# A nanobody against a cell wall hydrolase

The target was a cell wall hydrolase.

Target sequence: MMGTALLCLAMNVYHEARGETMTGQYAVAHVVMNRVEDRRWPNDVCKVVKQRKSKTKCQFSWWCDGKSDRPKEEYAWYYAQMIATDVIKGNVPDFTGGSTHYHASNVKPYWADKMLYQGDFGTHYFFREYANFPLTK

Starting nanobody, numbered sequentially along the chain: QVQLQESGGGLVQPGGSLRLSCIASGRIDSIYYMGWFRQVPGKERTFVSGIFWDDDFEYYVNSVKGRFTISRDRAKNTVYLQMNSLKPEDTAVYYCAAHRRGRFKMYWGQGTQVTVSS

Predicted complex (target, then binder):
Amino acid sequence: MMGTALLCLAMNVYHEARGETMTGQYAVAHVVMNRVEDRRWPNDVCKVVKQRKSKTKCQFSWWCDGKSDRPKEEYAWYYAQMIATDVIKGNVPDFTGGSTHYHASNVKPYWADKMLYQGDFGTHYFFREYANFPLTK
Amino acid sequence: QVQLQESGGGLVQPGGSLRLSCIASGRIDSIYYMGWFRQVPGKERTFVSGIFWDDDFEYYVNSVKGRFTISRDRAKNTVYLQMNSLKPEDTAVYYCAAHRRGRFKMYWGQGTQVTVSS
């Protein structure tokens, strides 16, 4: 049985990363948890996952894209749940260096030059903000 | 089920080296992660190093980077921890851990003692 935070994290892993290596999927899960611990984001897993940028745009686009969120790929959904469990229980600790942002290797978001690169995990580049920025949570 | 057996612990002087081994047996075909944790009496077990089996991604707690190396032998279903430049603060019971697809819990070995003292 899965609690609300676990379900939200698993849904995000499924939709954001189900085609990635296990390393990439764990990394995406850790970004959510790192945001929860960062004062600039909500301190609740589901609020982080469902956070909006605007009325029609979300931090994670699958939440706002108007399509069914139901996980249709059974094995990928099962693996997403396992990964979320491990991350919430601390069985696989954060290896992303506290990353709060990531982007696919084939895009150039404006914020990437302003953040600290932490590594490649799967096919994505991961970043965190500088520690000396004002607290925003 | 997965059974894990650690070996290679012992007593060593500061600056010395040890190589820990962990052999996995049982339902090992679905293992995707193995790692090492350590525990000092009266404290929580803490992460040392891990490796993901699908892409061999290795990672380490900061206090051991550059001194410890995790590796594996796919044919023997064995993971190793090469520990160089050992310090007294590395003294602990070292536990092997594994996670496999299809289970929500981590499997643990019995532990092997590492003692670093002069």
């Amino acid at each position: 049985m899965m609690g609300t935070a676990l379900l939200c994290l698993a849904m995000n892993v499924y939709h954001e990363a189900r085609g990635e290596t296990m390393t990439g999927q764990y990394a995406v899960a850790h970004v959510v948890m790192n945001r929860v611990e960062d004062r600039r984001w909500p301190n609740d897993v589901c609020k982080v996952v469902k956070q909006r940028k605007s009325k029609t745009k979300c931090q994670f686009s699958w939440w706002c894209d108007g399509k069914s969120d139901r996980p249709k790929e059974e094995y990928a959904w099962y693996y997403a749940q396992m990964i979320a469990t491990d991350v919430i229980k601390g069985n696989v600790p954060d290896f992303t260096g506290g990353s709060t942002h990531y982007h696919a290797s084939n895009v150039k978001p404006y914020w990437a030059d302003k953040m600290l690169y932490q590594g490649d995990f799967g096919t994505h580049y991961f970043f965190r903000e500088y520690a000396n920025f004002p607290l925003t949570k | 089920q997965v059974q894990l057996q650690e070996s290679g612990g012992g007593l060593v002087q500061p600056g010395g080296s040890l190589r820990l081994s962990c052999i996995a047996s049982g339902r090992i075909d679905s293992i995707y992660y193995m790692g090492w944790f350590r525990q000092v009496p009266g404290k929580e077990r803490t992460f040392v190093s891990g490796i993901f089996w699908d892409d061999d991604f290795e990672y380490y707690v900061n206090s051991v980077k550059g001194r410890f190396t995790i590796s594996r032998d796919r044919a023997k279903n064995t993971v190793y921890l090469q520990m160089n430049s050992l310090k007294p603060e590395d003294t602990a019971v070292y536990y092997c851990a594994a996670h496999r697809r299809g289970r929500f819990k981590m499997y643990w070995g019995q532990g092997t003692q590492v003692t670093v003292s002069s």

Every structure and every judgment of binding here came from computation rather than experiment.

## Trial 1: His99 to Arg and Lys105 to Asp

The first trial modeled His99 to Arg and Lys105 to Asp in the binder's CDR3, and the pair appeared to enhance binding. The starting design had no reliable placement on the target. Arg99 now formed a salt bridge with target Asp86 and a hydrogen bond to the backbone of target Met82, while Asp105 only grazed target Lys89. Charge complementarity with this helix probably helped, although neither mutation was tested alone. The variant became the running best.

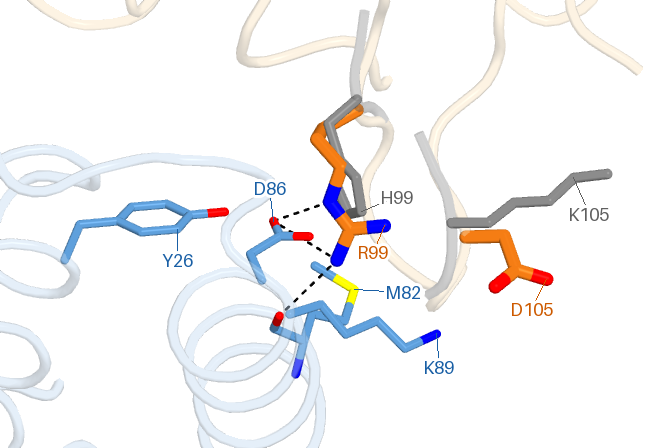
His99 to Arg and Lys105 to Asp, with old side chains in gray, new ones in orange, and target Tyr26, Met82, Asp86 and Lys89 in blue. In every panel, a dashed line is a polar contact in that particular model; only those that persist from model to model count as bonds in the text.

## Trial 2: Tyr33 to Ile and Tyr59 to Arg

The variant with Tyr33 to Ile in CDR1 and Tyr59 to Arg in CDR2 showed a large loss in predicted affinity. The tyrosines had rested against target Val92 and Phe95, respectively, and without them the binder could not be placed reliably. This hydrophobic stretch of loop may suit aromatic rings better than a shorter branched side chain or a charge. Neither mutation was kept.

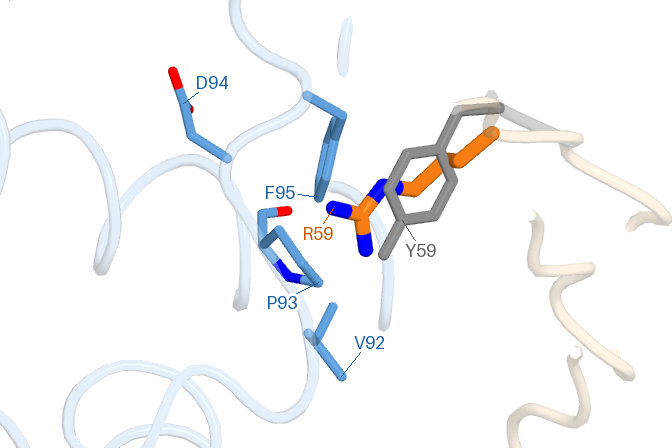
Tyr59 to Arg, overlaid on the earlier design's pose, with target Val92, Pro93, Asp94 and Phe95.

## Trial 3: Phe57 to Trp and Phe104 to Leu

For Phe57 to Trp with Phe104 to Leu, the predicted outcome was a loss of affinity. In CDR2, Phe57 had nestled among target Thr23, Phe95 and Phe121, while Phe104 in CDR3 had lain against target Gln81 and Met82. The variant had no dependable binding mode and was dropped. Tryptophan may have been too bulky for its site, but the leucine could also have been responsible.

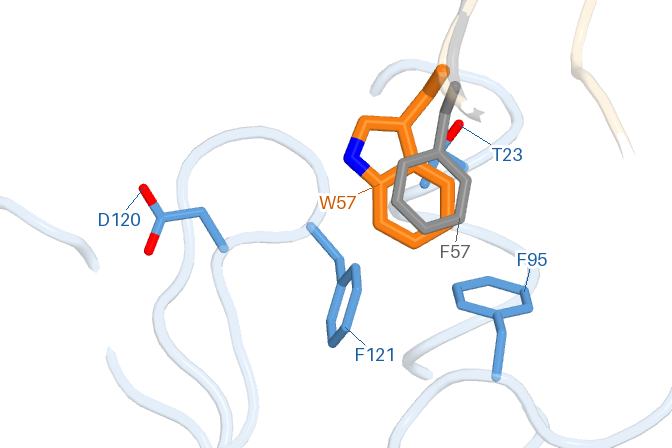
Phe57 to Trp, with target Thr23, Phe95, Asp120 and Phe121.

## Trial 4: Phe104 to Trp

Phe104 to Trp was likely a wash for predicted binding. The larger ring kept the contacts with target Gln81 and Met82 and also reached Tyr78 and Thr85. Elsewhere, binder Tyr59 gained a hydrogen bond to the backbone of target Pro93. The added contact brought no clear benefit, so the running best kept Phe104.

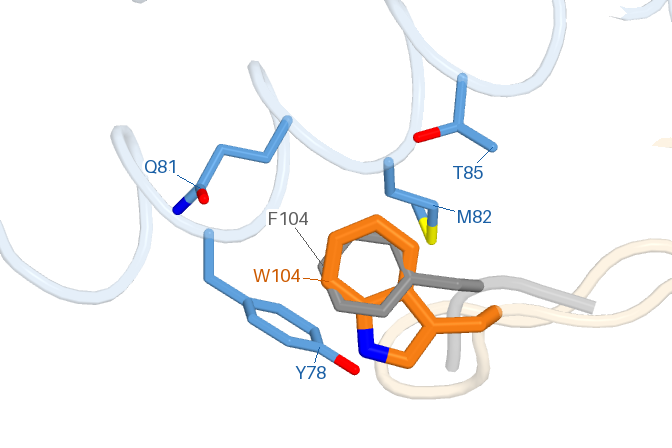
Phe104 to Trp, with target Tyr78, Gln81, Met82 and Thr85.

## Trial 5: Arg99 to Tyr and Arg103 to Gly

When Arg99 to Tyr and Arg103 to Gly were modeled together, they appeared to impair binding severely. Arg99 had engaged target Asp86 and the Met82 backbone, whereas Arg103 had only brushed Met82. No convincing complex remained. Tyrosine cannot replace a salt bridge, which made position 99 the likelier cause, though glycine may also have loosened the loop. Both mutations were discarded.

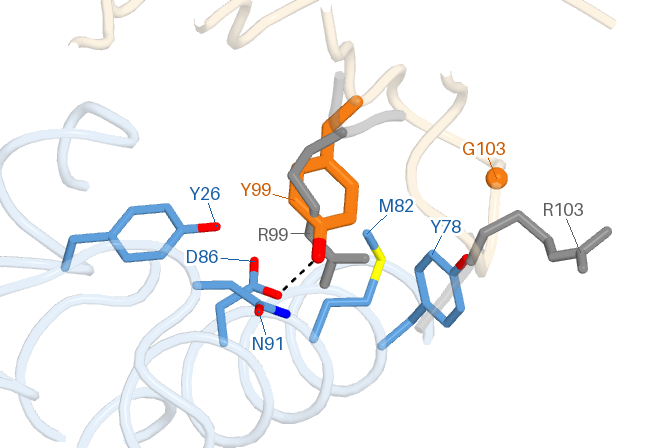
Arg99 to Tyr and Arg103 to Gly, with target Tyr26, Tyr78, Met82, Asp86 and Asn91.

## Trial 6: Gly102 to Pro and Asp105 to Thr

Assessed against the target, Gly102 to Pro with Asp105 to Thr gave a loss in computed affinity. Gly102 had only skimmed target Met82, as Asp105 had target Lys89, yet the binder's placement became uncertain. Such light contacts explained little. Proline may have distorted CDR3, or the negative charge near Lys89 may have mattered. The running best was unchanged.

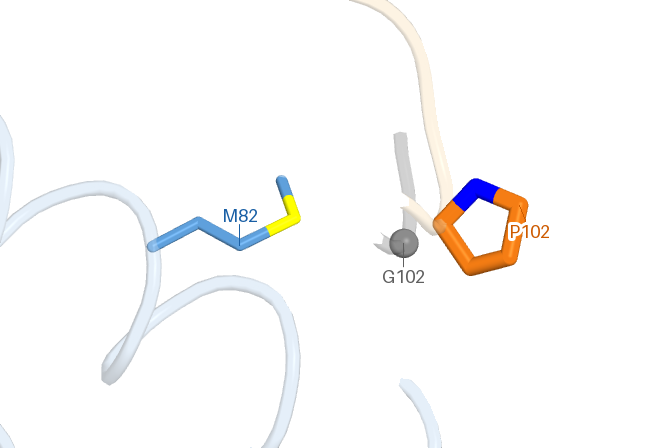
Gly102 to Pro, overlaid on the earlier design's pose, with target Met82.

## Trial 7: Met106 to Leu

Met106 to Leu was predicted to be a large improvement. This CDR3 position leaned on target Asn91 both before and after, and the differences lay elsewhere. Binder Tyr33 gained packing and a hydrogen bond with target Asp86, and binder Phe52 reached target Val92. Binder Tyr32 lost its hydrogen bond to target Tyr26, and Arg99 lost its packing against Asp86.

Leucine is branched and less flexible than methionine, and it may have helped the surrounding loops settle onto the target. It was carried forward.

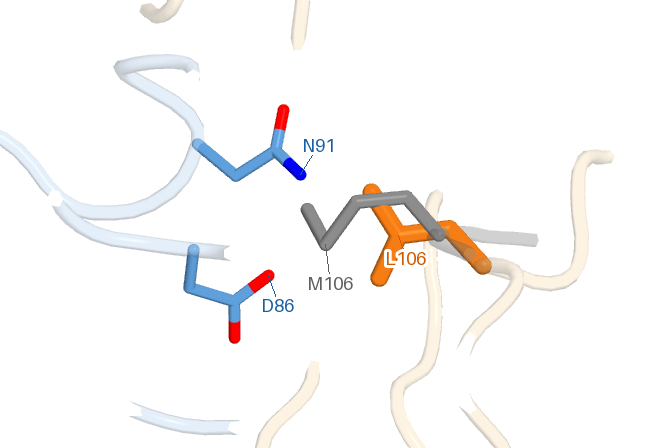
Met106 to Leu, with target Asp86 and Asn91.

## Trial 8: Asp54 to Glu and Arg101 to Phe

This trial modeled Asp54 to Glu and Arg101 to Phe, which appeared to enhance binding. In CDR2, Glu54 preserved the contact with target Thr21 and the hydrogen bond to the Met22 backbone, but no longer packed against Met22. In CDR3, Arg101 had lain against target Tyr79 alone, whereas Phe101 met Tyr75, Tyr78, Tyr79 and Met82.

A nonpolar ring suits such a tyrosine-rich helix face and plausibly contributed, although its effect was not isolated. Both mutations entered the running best.

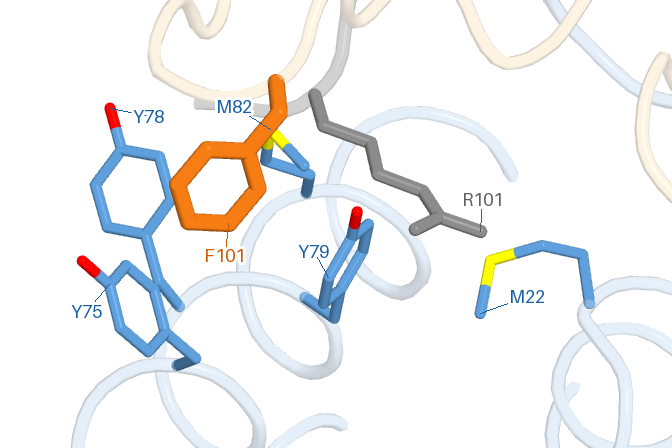
Arg101 to Phe, with target Met22, Tyr75, Tyr78, Tyr79 and Met82.

## Trial 9: Glu58 to Lys, Arg103 to Ser and Phe104 to Gly

The variant combining Glu58 to Lys, Arg103 to Ser and Phe104 to Gly showed essentially no change in predicted affinity. Position 58 made no lasting contact in either form. Ser103 lost the backbone hydrogen bond that Arg103 had made to target Tyr78, and Gly104 exchanged packing against target Tyr78, Gln81 and Met82 for a faint touch on Thr85.

Binder Tyr33 and Phe37 also let go of target Asp86 and Asn91. New hydrogen bonds from binder Tyr32, Tyr59 and Arg99 may have offset these losses. The variant was not adopted.

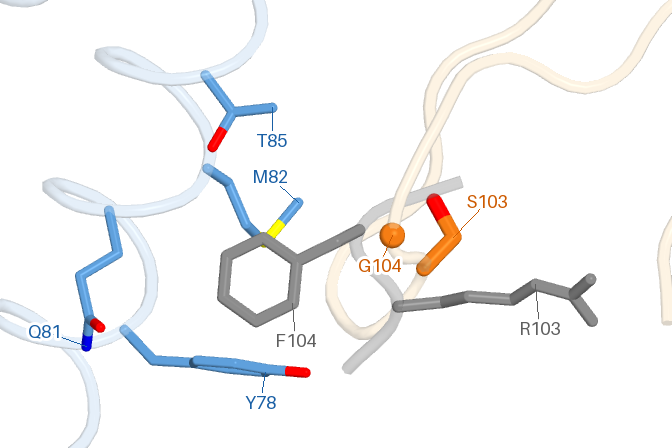
Phe104 to Gly and Arg103 to Ser, with target Tyr78, Gln81, Met82 and Thr85.

## Trial 10: Asp55 to Ser, Tyr59 to Val and Gly102 to Met

For Asp55 to Ser, Tyr59 to Val and Gly102 to Met, the prediction was a large loss of affinity. Ser55 gave up the aspartate's hydrogen bond to target Thr23. Val59 still met target Pro93 and Phe95 but fell short of Val92. Met102 kept a backbone hydrogen bond to target Tyr78 and added packing against Tyr75 and Tyr78. The thinner CDR2 contacts may have outweighed that addition, or CDR3 may have needed glycine's flexibility. None of the mutations was kept.

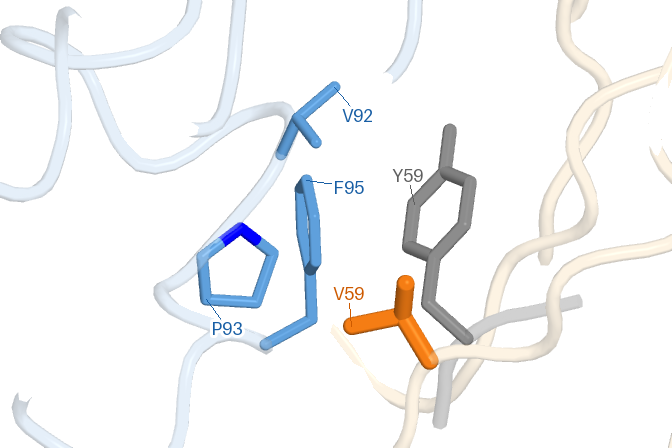
Tyr59 to Val, with target Val92, Pro93 and Phe95.

## Trial 11: Arg103 to Ser

Arg103 to Ser on its own was likely a setback for predicted binding. The backbone hydrogen bond to target Tyr78 gave way to glancing contact with Tyr78 and Met82, and binder Tyr33 and Phe37 again parted from target Asp86 and Asn91. Because the bond came from the backbone, arginine probably acted through the shape of the loop. The result also suggested that the other mutations in trial 9 had compensated for the serine. Arg103 stayed.

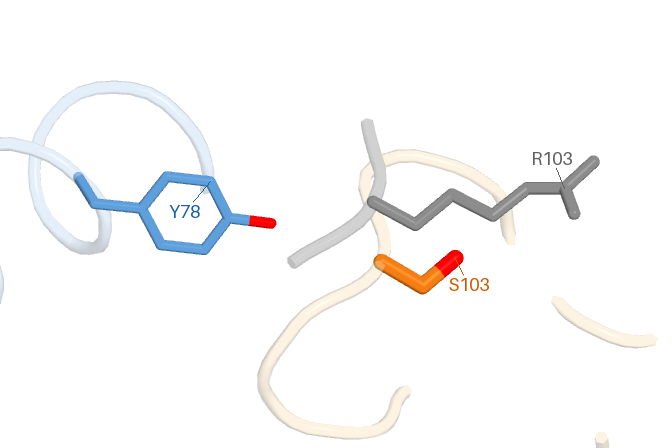
Arg103 to Ser, with target Tyr78.

## Trial 12: Tyr33 to Phe, Glu54 to Ile and Phe104 to Leu

Modeled together, Tyr33 to Phe, Glu54 to Ile and Phe104 to Leu appeared to impair binding greatly. They removed the hydroxyl available to target Asp86, the acidic group beside target Thr21 and Met22, and the ring against target Tyr78, Gln81 and Met82. The binder no longer docked convincingly. Lost polar anchoring was a possible reason, but no single mutation could be blamed, and all were set aside.

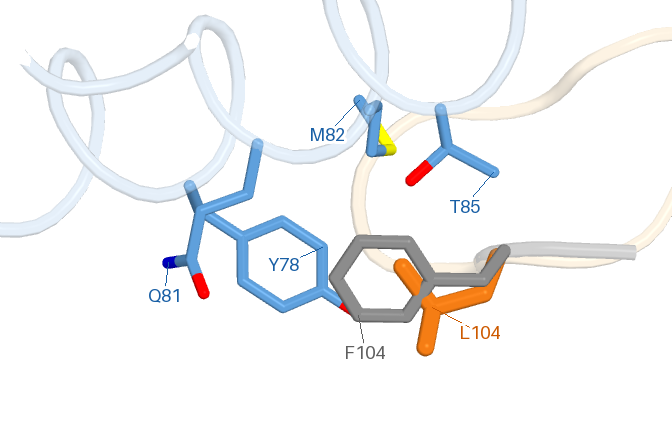
Phe104 to Leu, overlaid on the earlier design's pose, with target Tyr78, Gln81, Met82 and Thr85.

## Trial 13: Phe57 to Leu and Arg103 to His

The variant with Phe57 to Leu and Arg103 to His suffered a large loss in computed affinity. Leu57 reached the same target residues as before, Thr23, Phe95 and Phe121, though perhaps less snugly than a flat ring. His103 lost the backbone hydrogen bond to target Tyr78, as serine had. Binder Tyr32 and Tyr33 also lost contact with target Tyr79 and Asp86, and new contacts elsewhere evidently did not compensate. The running best stood.

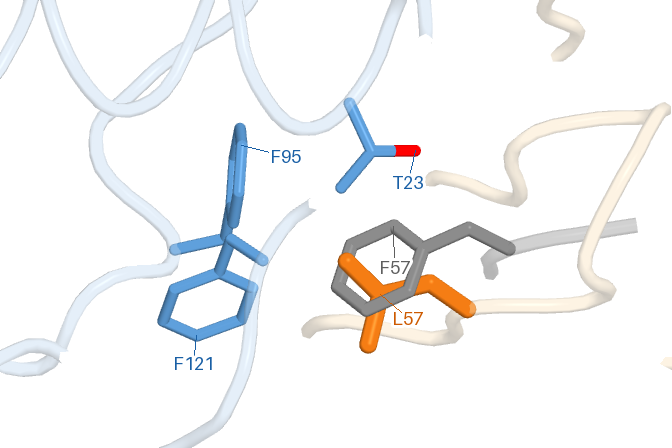
Phe57 to Leu, with target Thr23, Phe95 and Phe121.

## Trial 14: Phe52 to Leu

For Phe52 to Leu, the predicted outcome was a steep loss of affinity. This CDR2 ring had spanned target Thr23 and Tyr26 on a helix and Phe95 on a loop. Leucine held the helix contacts but missed Phe95. Binder Tyr33 moved its hydrogen bond from target Asp86 to the Asn91 backbone, and binder Asp105 gained a salt bridge with target Lys89. The lone mutation suggested that bridging helix and loop required the ring's reach, and Phe52 was retained.

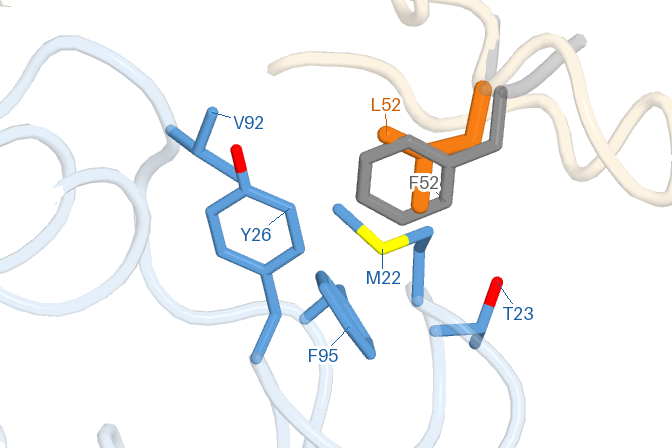
Phe52 to Leu, with target Met22, Thr23, Tyr26, Val92 and Phe95.

## Trial 15: Glu54 to Gly and Phe57 to Tyr

Glu54 to Gly with Phe57 to Tyr was predicted to be a major setback. Glycine abandoned both the contact with target Thr21 and the hydrogen bond to the Met22 backbone. Tyr57 remained among target Thr23, Phe95 and Phe121, while binder Tyr33 left target Asp86. Losing the anchor at position 54 could have been costly, as could putting a hydroxyl into a largely nonpolar site. Neither mutation went forward.

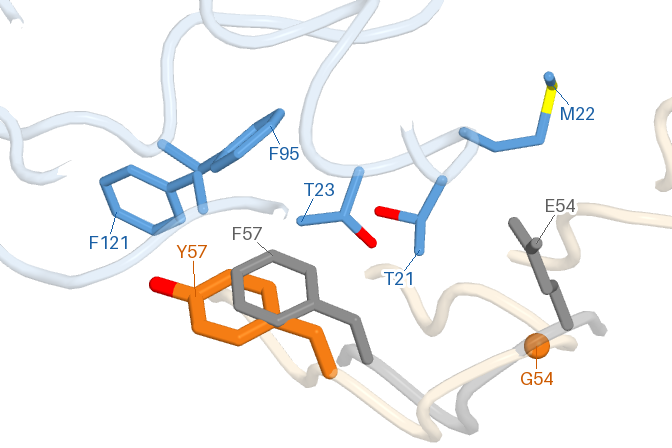
Phe57 to Tyr and Glu54 to Gly, with target Thr21, Met22, Thr23, Phe95 and Phe121.

## Trial 16: Trp53 to Leu, Arg100 to Ala and Phe104 to Gly

This trial modeled Trp53 to Leu, Arg100 to Ala and Phe104 to Gly, and they appeared to enhance binding. Before and after, position 53 had no persistent target contact and position 100 only grazed target Met82. Gly104 gave up the ring's packing for a light touch on target Thr85.

Binder Tyr32 and Tyr59 gained hydrogen bonds to target Tyr26 and the Pro93 backbone, and Arg99 packed against target Asp86 again. Removing bulk may have let the loops seat better. Binder Phe37 left target Asn91 and Tyr33 left Asp86, so losing these contacts did not by itself explain the earlier setbacks. All three mutations were kept.

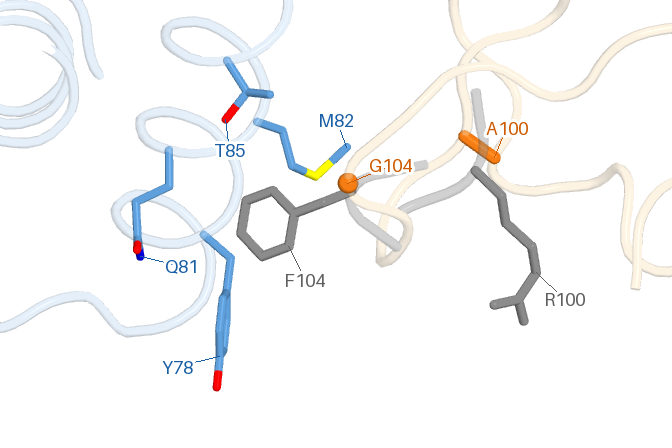
Phe104 to Gly and Arg100 to Ala, with target Tyr78, Gln81, Met82 and Thr85.

## The final design

The best design overall came from trial 16: QVQLQESGGGLVQPGGSLRLSCIASGRIDSIYYMGWFRQVPGKERTFVSGIFLEDDFEYYVNSVKGRFTISRDRAKNTVYLQMNSLKPEDTAVYYCAARAFGRGDLYWGQGTQVTVSS

It carried Trp53 to Leu, Asp54 to Glu, His99 to Arg, Arg100 to Ala, Arg101 to Phe, Phe104 to Gly, Lys105 to Asp and Met106 to Leu. It was predicted to bind far better than the starting nanobody, with a confidently modeled interface.

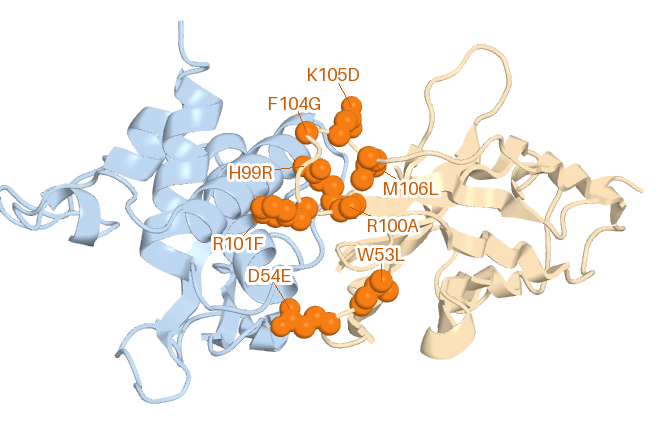
The whole final complex, with the target in pale blue, the binder in pale orange and side chains that differ from the start as orange spheres.

## What the predictions favored for this target

The predictions favored aromatic binder residues over the surface formed by target Thr23, Tyr26, Val92, Pro93, Phe95 and Phe121. The evidence was clearest for Phe52, while support for Tyr33, Phe57 and Tyr59 came from combined mutations. Nearby, binder Tyr32 and the acidic Glu54 and Asp55 supplied hydrogen bonds to target Tyr26, the Met22 backbone and Thr23, respectively.

In CDR3, the preferred arrangement placed positive Arg99 against target Asp86, negative Asp105 against target Lys89, aromatic Phe101 among target Tyr75, Tyr78 and Tyr79, and Leu106 against target Asn91. Arg103 was worth keeping, probably for loop shape. Bulk at positions 53, 100 and 104 was dispensable, at least when trimmed together.

The predictions argued against leucine at position 52 and serine alone at 103. Less directly, they disfavored replacing the rings at 33, 57 or 59, removing the charges at 54, 55 or 99, and substituting Gly102. Extra contact alone, as with Trp104, did not improve predicted binding.